# Changing a nanobody's side chains against a bacterial isomerase

The target was 5-carboxymethyl-2-hydroxymuconate Delta-isomerase from Acinetobacter.

Target sequence: MPHLIANYSENIKDLKVKELLLNMNKALFSTGLFATSEEIKSRGQCNYDVVIGLDSKEEAYLHIILYILSGRNDEEKDYLSRTLLKTVEQEITTTKREEISIQICIEVTEIDRKSYNKKII

Starting nanobody, numbered sequentially along the chain: QVQLQESGGGLVQAGGSLRLSCAASGNTDNILAMGWYRQAPGKERELVASILRNGVTFYADSVKGRFTISRDNAKNTVYLQMNSLKPEDTAVYYCAARYLGTRGGSLYDPRAYDYWGQGTQVTVSS

In silico complex, binder last:
Amino acid sequence: MPHLIANYSENIKDLKVKELLLNMNKALFSTGLFATSEEIKSRGQCNYDVVIGLDSKEEAYLHIILYILSGRNDEEKDYLSRTLLKTVEQEITTTKREEISIQICIEVTEIDRKSYNKKII
Amino acid sequence: QVQLQESGGGLVQAGGSLRLSCAASGNTDNILAMGWYRQAPGKERELVASILRNGVTFYADSVKGRFTISRDNAKNTVYLQMNSLKPEDTAVYYCAARYLGTRGGSLYDPRAYDYWGQGTQVTVSS
Repeated sequence: MPHLIANYSENIKDLKVKELLLNMNKALFSTGLFATSEEIKSRGQCNYDVVIGLDSKEEAYLHIILYILSGRNDEEKDYLSRTLLKTVEQEITTTKREEISIQICIEVTEIDRKSYNKKII
Repeated sequence: QVQLQESGGGLVQAGGSLRLSCAASGNTDNILAMGWYRQAPGKERELVASILRNGVTFYADSVKGRFTISRDNAKNTVYLQMNSLKPEDTAVYYCAARYLGTRGGSLYDPRAYDYWGQGTQVTVSS
């Protein structure tokens, strides 16, 4: 565990989703808050039916949810959230070529440790 | 294997200062975090301060503004500068290290640390 889901609107042109996911995994591991890199799993989901505000055409939306096991405090979760935001901003800034506003939203959510199970086969 | 050696404890008057040192030796390249815990008589061991490999720090609320954790990477040594000491800071102070490949968890949970020093007594007289 953790799990990361990156929900992005289809109008973010030339988004290298797999590279973004890898860079987020690297950033999470570099914090030292996760014992192994192999436990960090992330995926992208492209969204086509997206409305921002009152249907703004010059905006895009990238919503990232990081799921972690319970037991970390608010300061640790804030640090994880800020680390992800910095990583995403850097990736998008270096590849962005259009005049489109991107709302990057990061949240960190706990999963109950007592009901989480994992096995490798 | 990692060994941790604390130094710098002792007796000090309230309002005074002490600096604790923790020297790490052995295979130190895979240390993810180092920190200081303390245990007063009859109480649970609690986090005082922690420093991650990348230099980010965390503190217990009870010591924020008074204590500072720092690291000298060349010496593999972590320091705890303790200012404005109070009688309630009296405890045995333990150095601890979190190592790569162990179970993850909160820096505030002592079970997330793999190596521990022997402890150094800090006594703050009123």

All structures and effects on binding were computed rather than measured.

## 1. p.Arg103Glu

Owing to p.Arg103Glu, the predicted complex weakened. Arg103, in the binder's CDR3, had only grazed target Ala35. Glutamate also brushed target Leu69 and Arg113, but formed no salt bridge. Nearby, the binder's Gly105 backbone gained a hydrogen bond to target Arg72, while binder Ser106 stopped packing against that arginine. This exchange did not clearly explain the loss. The starting design remained the current lead.

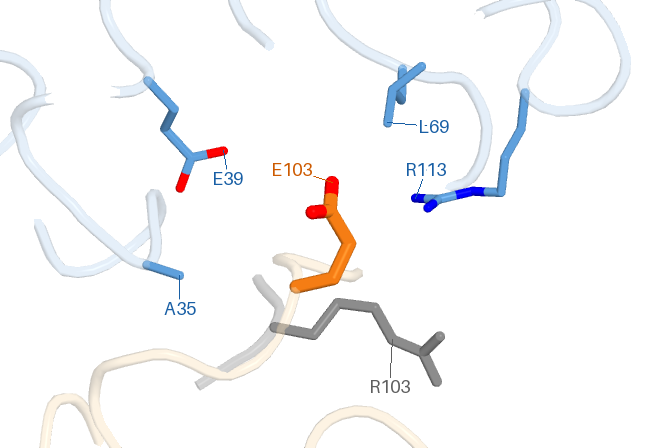
The p.Arg103Glu change is shown with the old side chain in gray, the new in orange, and target Ala35, Glu39, Leu69 and Arg113 in blue. These views use one predicted model apiece and draw its polar contacts as dashes; the text follows the consensus of the predictions, so the two can differ.

## 2. p.Thr102Phe and p.Tyr108Arg

Here p.Thr102Phe and p.Tyr108Arg sharply lowered predicted binding, and both were dropped. In CDR3, Thr102 had lightly touched target Ala35, whereas Tyr108 had packed against target Asn73 and Glu76 and hydrogen-bonded to Glu75. The variant could not be placed reliably on the target. Arginine might seem suited to two glutamates, but its charge may not have made up for the lost ring. The bulkier Phe102 could also have interfered.

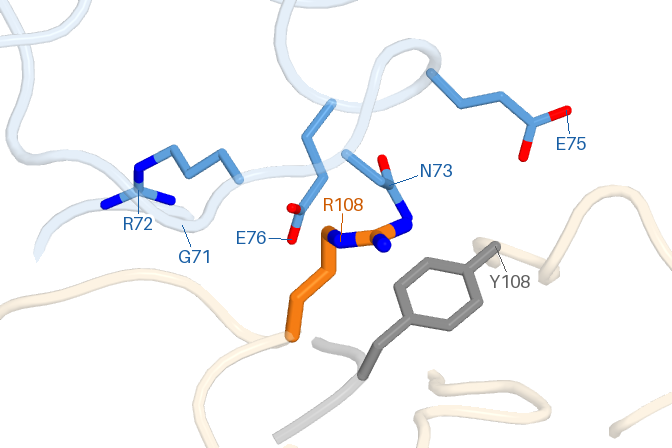
The p.Tyr108Arg change is shown beside target Asn73, Glu75 and Glu76.

## 3. p.Phe58Tyr and p.Arg98Tyr

Upon p.Phe58Tyr and p.Arg98Tyr, the complex was predicted to form far less readily, so the current lead stood. Phe58 in CDR2 had rested against target Glu75, Glu76 and Tyr79, and Arg98 in CDR3 had hydrogen-bonded to the backbone of target Gly32. No dependable bound structure emerged. An added hydroxyl may have crowded position 58, or a rigid ring at 98 may have lacked arginine's reach.

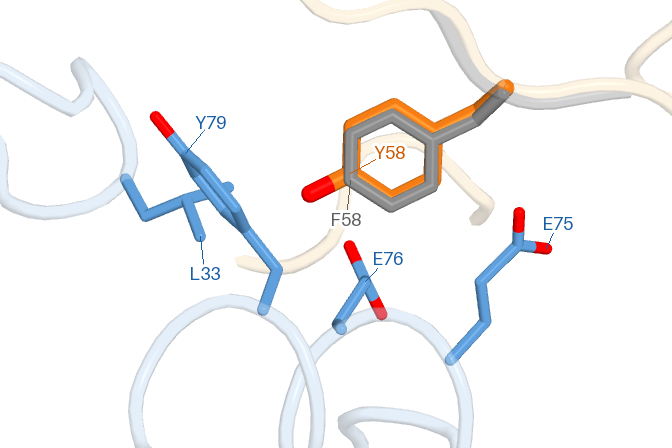
The p.Phe58Tyr change is laid onto the earlier design's pose, near target Glu75, Glu76 and Tyr79.

## 4. p.Arg98Asn and p.Tyr108Leu

Taken together, p.Arg98Asn and p.Tyr108Leu appeared to strongly disfavor modelled binding, and neither was kept. The binder's placement became uncertain. Asparagine was plausibly too short to reach the backbone of target Gly32, and leucine had no hydroxyl to offer target Glu75. Either CDR3 change could have been responsible.

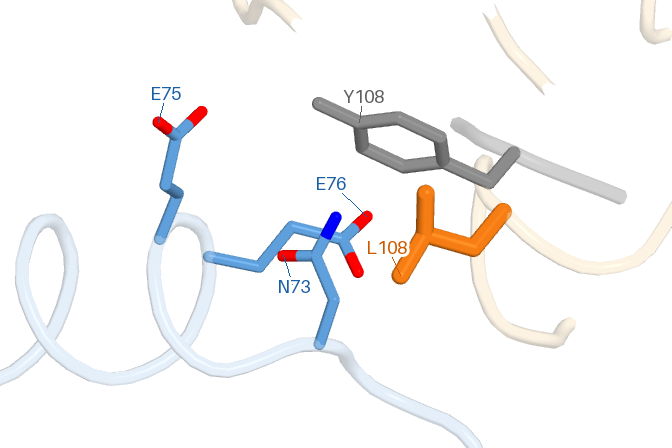
The p.Tyr108Leu change appears with target Asn73, Glu75 and Glu76.

## 5. p.Arg103Tyr and p.Tyr108His

Compared with the current lead, p.Arg103Tyr and p.Tyr108His in the binder produced looser predicted binding and were set aside. Tyr103 merely skimmed target Ala35 and Arg113. His108 packed against and hydrogen-bonded to target Asn73, but gave up tyrosine's contacts with Glu75 and Glu76. Binder Leu107 gained packing against target Glu76. The smaller ring may have covered this acidic helix less well, although its effect was not isolated.

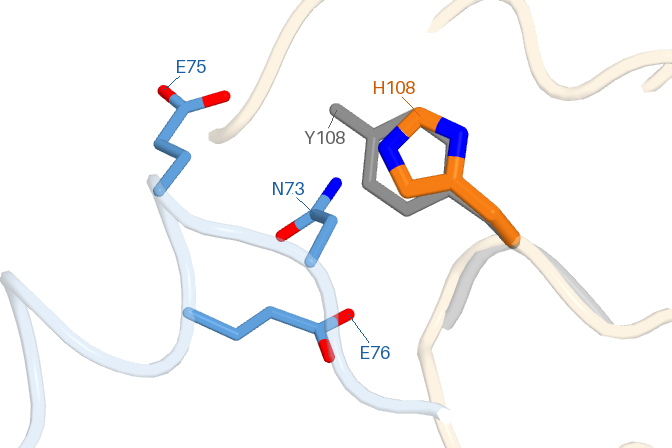
The p.Tyr108His change appears with target Asn73, Glu75 and Glu76.

## 6. p.Leu32Val and p.Tyr99Leu

Owing to p.Leu32Val and p.Tyr99Leu, the modelled complex strengthened, and this variant became the current lead. Leu32 in CDR1 had brushed target Gly32, Phe34 and Ala35, whereas the shorter valine packed against Gly32. CDR3 position 99 had no consistent target contact before or after.

The backbone hydrogen bonds also shifted: one between binder Gly101 and target Ala35 gave way to one between binder Gly105 and target Leu33. The two smaller side chains may have let CDR3 settle better along this target loop.

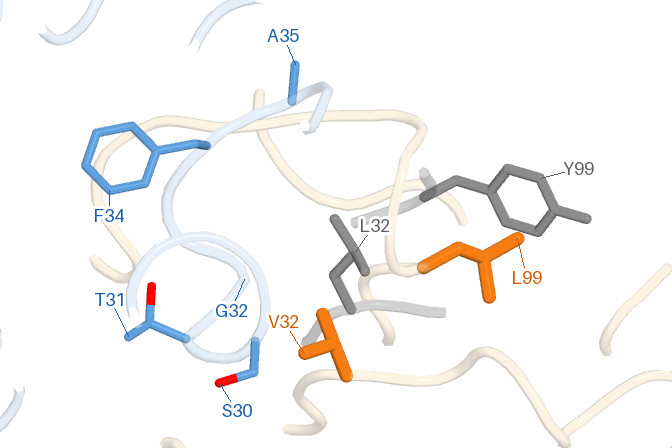
The p.Leu32Val and p.Tyr99Leu changes are shown with target Gly32, Phe34 and Ala35.

## 7. p.Leu52Tyr

Here p.Leu52Tyr greatly lowered computed binding and was rejected. Leu52 in CDR2 had packed against target Tyr79, a helix residue also contacted by binder Asn54, Val56 and Phe58. The variant had no trustworthy bound arrangement. Because the change came alone, the loss traced to this position, where a longer, rigid side chain probably did not fit.

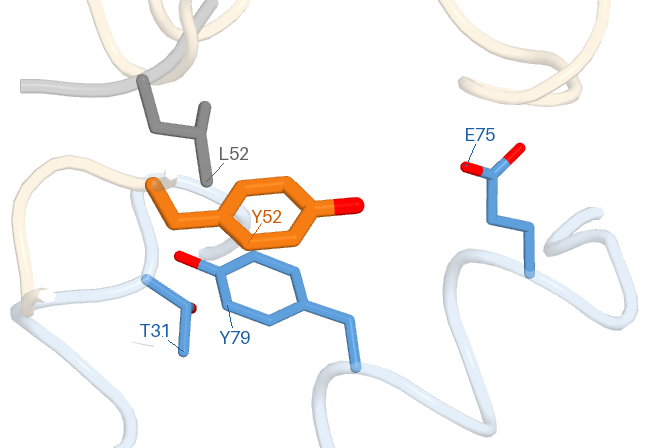
The p.Leu52Tyr change is drawn with target Thr31, Glu75 and Tyr79.

## 8. p.Leu52Gly and p.Leu100Ser

Upon p.Leu52Gly and p.Leu100Ser, the complex was expected to form much less readily, and the current lead was retained. Binder Leu52 had lain against target Tyr79, and binder Leu100 against target Phe29. New contacts could not be assigned with confidence. Glycine has no side chain and serine is small and polar, so the pair likely removed hydrophobic cover from both aromatic rings.

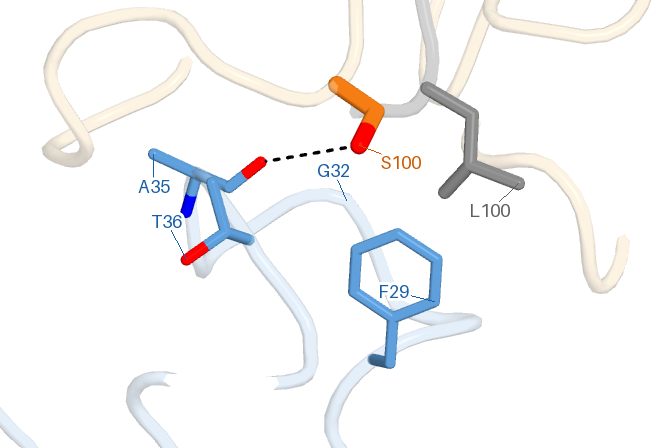
The p.Leu100Ser change is drawn with target Phe29, Gly32, Ala35 and Thr36.

## 9. p.Ala33Val and p.Leu107Phe

Taken as a pair, p.Ala33Val and p.Leu107Phe appeared to favor predicted binding, and both entered the current lead. Position 33 in CDR1 made no lasting target contact in either form. In CDR3, Phe107 preserved leucine's packing against target Leu33 and the hydrogen bond from its own backbone to target Glu76, while adding packing against that glutamate. Binder Leu100 also gained contact with target Ser30. The broader ring plausibly bridged the target's loop and helix, though Val33 may have helped indirectly.

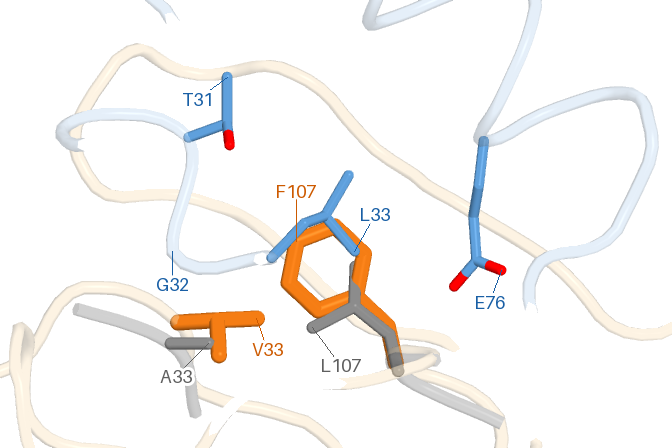
The p.Leu107Phe and p.Ala33Val changes appear with target Thr31, Gly32, Leu33 and Glu76.

## 10. p.Asn54His and p.Ser106Asn

Relative to the current lead, p.Asn54His and p.Ser106Asn produced far looser modelled binding and were discarded. Asn54 in CDR2 had hydrogen-bonded to target Tyr79, and Ser106 in CDR3 to target Glu76. The variant found no convincing position on the target. Both replacements were polar, but hydrogen bonds depend on distance and angle, which either larger side chain could have upset.

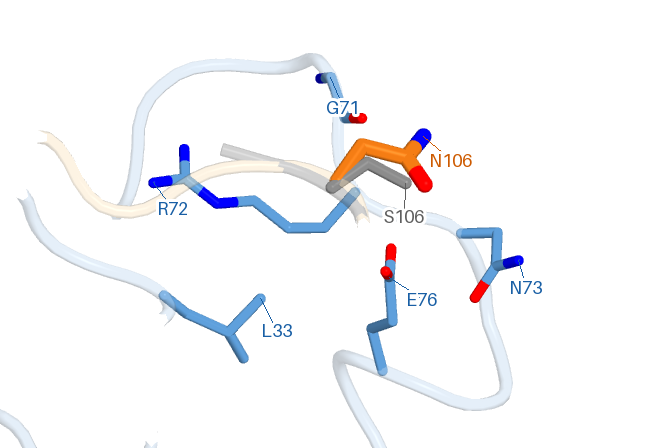
The p.Ser106Asn change is overlaid on the earlier design's pose, near target Arg72, Asn73 and Glu76.

## 11. p.Arg98Phe and p.Leu100Phe

Owing to p.Arg98Phe and p.Leu100Phe, the predicted complex weakened severely, leaving the current lead unchanged. The bound geometry was unresolved. Phenylalanine's side chain could not replace the hydrogen bond from binder Arg98 to the backbone of target Gly32. It may also have been too bulky where binder Leu100 had met target Phe29 and Ser30.

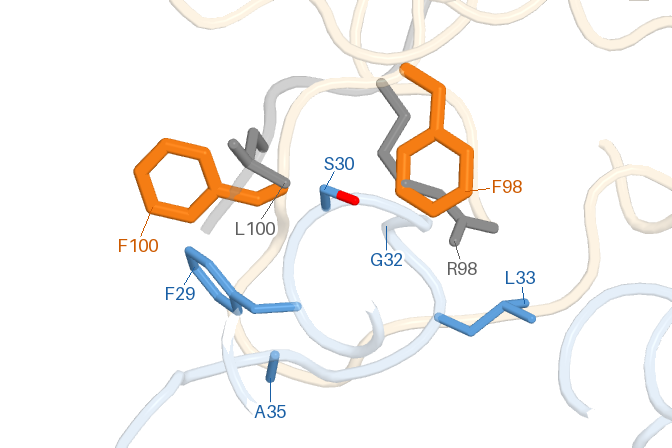
The p.Leu100Phe and p.Arg98Phe changes are shown with target Phe29, Ser30 and Gly32.

## 12. p.Val56Asn and p.Gly104Asp

Here p.Val56Asn and p.Gly104Asp lowered predicted binding steeply, and neither was carried forward. Val56 in CDR2 had packed against target Tyr79, while Gly104 in CDR3 had skirted the target loop from Gly32 to Ala35. With no reliable structure for the variant, two explanations remained open: a polar amide may have suited the tyrosine ring poorly, or a charged side chain may have disturbed the close approach of the loops.

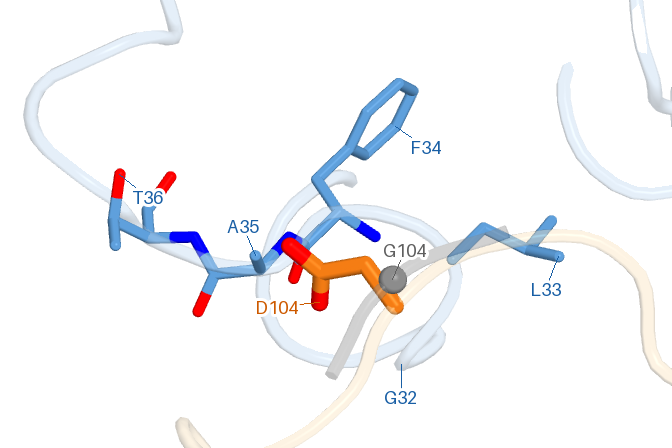
The p.Gly104Asp change is laid onto the earlier design's pose, beside target Gly32 through Thr36.

## 13. p.Gly104Asp and p.Phe107Tyr

Upon p.Gly104Asp and p.Phe107Tyr, the modelled complex formed far less readily, and the pair was dropped. The binder's orientation was again doubtful. Binder Phe107 had packed against target Leu33 and Glu76, where an extra hydroxyl might have been hard to accommodate. Asp104 had now featured in two large losses, which cast suspicion on it without clearing Tyr107.

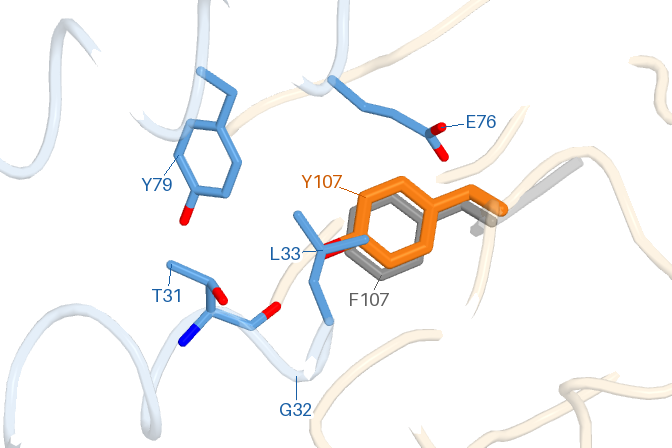
The p.Phe107Tyr change is overlaid on the earlier design's pose, with target Leu33, Glu76 and Tyr79.

## 14. p.Ala112Gly

Taken on its own, p.Ala112Gly appeared to favor computed binding, and it joined the current lead. Neither residue at this CDR3 position made steady contact with the target, so the contacts did not explain the gain. Glycine allows a wider range of backbone angles and might have eased the loop into its bound shape.

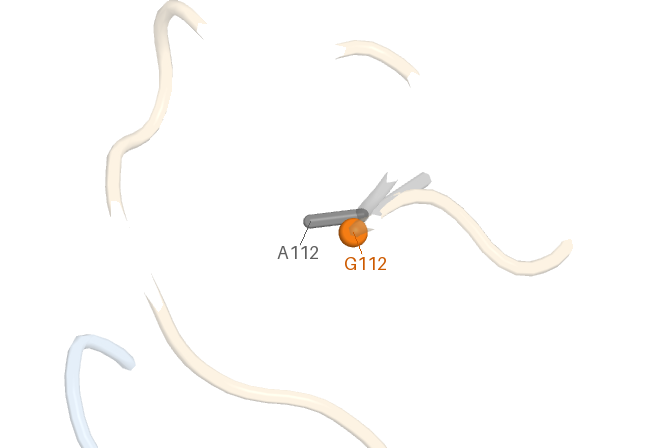
The p.Ala112Gly change is shown with no target residue close enough to be drawn.

## 15. p.Phe58Ile and p.Thr102Ile

Set against the current lead, p.Phe58Ile and p.Thr102Ile produced much looser predicted binding and were not kept. Binder Phe58 had spanned target Glu75, Glu76 and Tyr79, while binder Thr102 had only grazed target Ala35. No clear binding mode emerged. Isoleucine is hydrophobic but may not have replaced the broad, flat face of Phe58. A cost at position 102 could not be excluded.

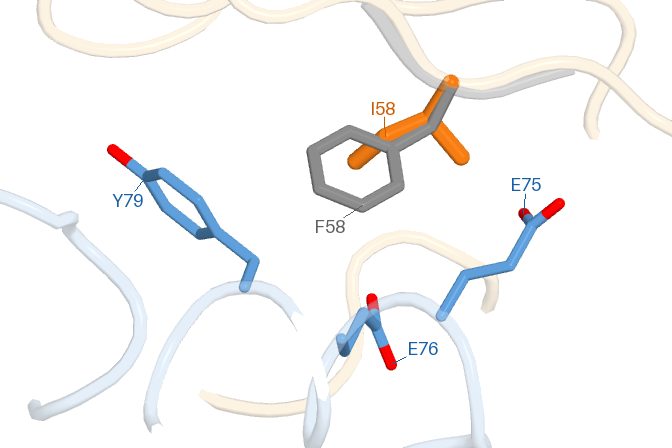
The p.Phe58Ile change is laid onto the earlier design's pose, beside target Glu75, Glu76 and Tyr79.

## 16. p.Phe58Met and p.Gly104Glu

Owing to p.Phe58Met and p.Gly104Glu, the computed complex weakened greatly, and the current lead stood. The variant's contacts were too uncertain to interpret. Flexible methionine may have covered target Glu75, Glu76 and Tyr79 less well than a ring, and glutamate added bulk and charge where glycine had skimmed target Gly32 through Ala35.

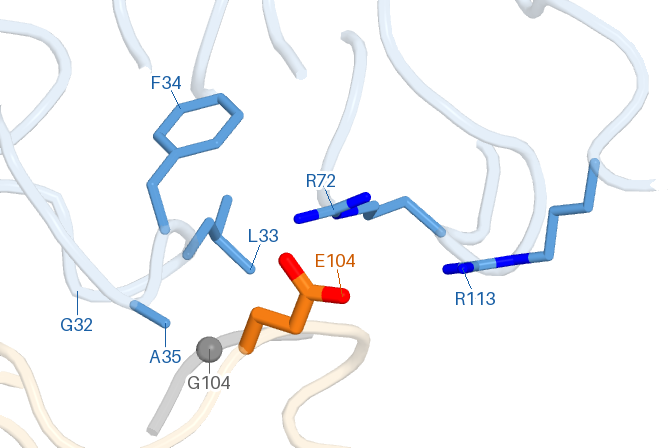
The p.Gly104Glu change appears with target Gly32 through Ala35, Arg72 and Arg113.

## 17. p.Arg103Tyr and p.Gly104Asn

Here p.Arg103Tyr and p.Gly104Asn sharply lowered modelled binding, and both were rejected. Binder Tyr103, like arginine before it, only brushed the target loop around Phe34. Binder Asn104 went beyond glycine's light touch, packing against target Phe34 and Ala35 and hydrogen-bonding to target Glu39 and Arg72. These added contacts left the loss unexplained. Replacing glycine may have strained CDR3, or losing Arg103 may have mattered more than its contacts suggested.

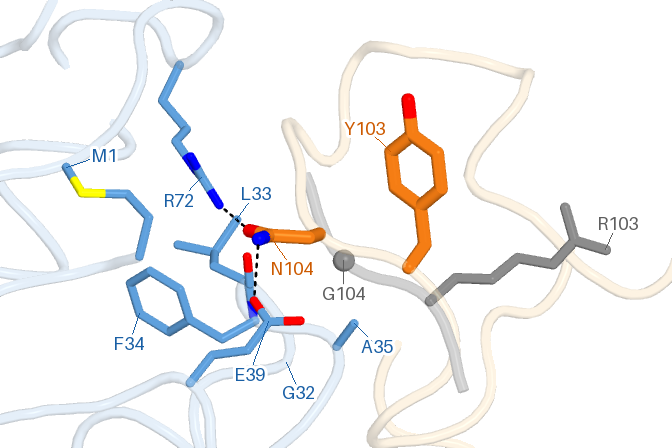
The p.Gly104Asn and p.Arg103Tyr changes are drawn with target Phe34, Ala35, Glu39 and Arg72.

## 18. p.Leu52Tyr

Upon p.Leu52Tyr, now made in the updated lead, the complex was again predicted to form far less readily, and the change was discarded. Binder Leu52 had still packed against target Tyr79, and with tyrosine the binder again could not be placed securely. The same result in two backgrounds supported the inference that space here was limited.

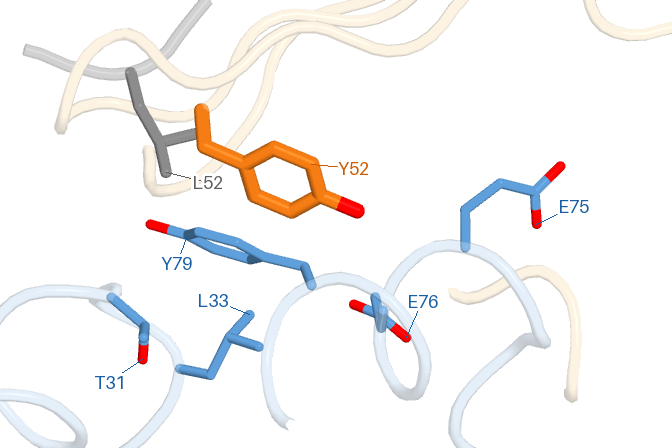
The p.Leu52Tyr change is shown with target Thr31, Leu33, Glu75, Glu76 and Tyr79.

## The best design and what the target favored

Variant 14 was the best overall, with far better predicted binding than the start and a confidently modelled interface. It carried p.Leu32Val, p.Ala33Val, p.Tyr99Leu, p.Leu107Phe and p.Ala112Gly.

Final sequence: QVQLQESGGGLVQAGGSLRLSCAASGNTDNIVVMGWYRQAPGKERELVASILRNGVTFYADSVKGRFTISRDNAKNTVYLQMNSLKPEDTAVYYCAARLLGTRGGSFYDPRGYDYWGQGTQVTVSS

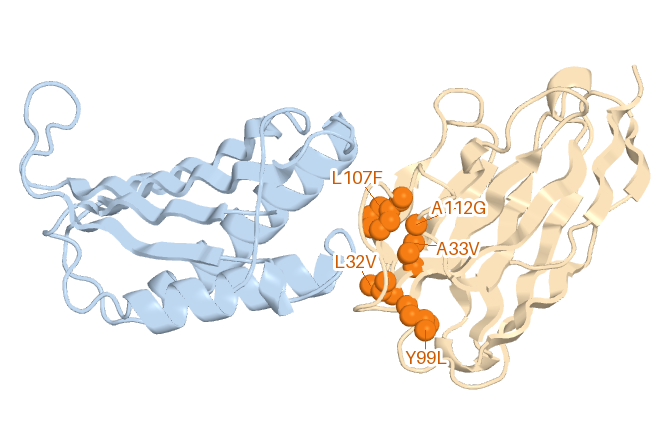
The whole final complex is shown with the target in pale blue, the binder in pale orange, and side chains that differ from the start as orange spheres.

On the target helix bearing Glu75, Glu76 and Tyr79, the predictions favored close packing backed by polar bonds. Binder Leu52 and Val56 offered compact aliphatic side chains to Tyr79, and Asn54 a hydrogen bond. Binder Phe58, Phe107 and Tyr108 supplied aromatic packing. Target Glu75 took a salt bridge from framework Lys64 and a hydrogen bond from Tyr108, while target Glu76 bonded to the binder's small Ser106 and the Phe107 backbone.

Around target Phe29, Gly32 and Leu33, the predictions favored modest hydrophobic side chains at binder Val32 and Leu100, with Arg98 and Gly105 hydrogen-bonding to the target backbone. They also favored keeping binder Arg103 and Gly104, and placing glycine at 112, despite little or no direct contact.

The clearest thing to avoid was tyrosine at binder position 52. The predictions also disfavored replacing Phe58, Arg98, Leu100 or Tyr108, enlarging Asn54 or Ser106, and putting an acid or amide at 104, although those lessons rested on paired changes.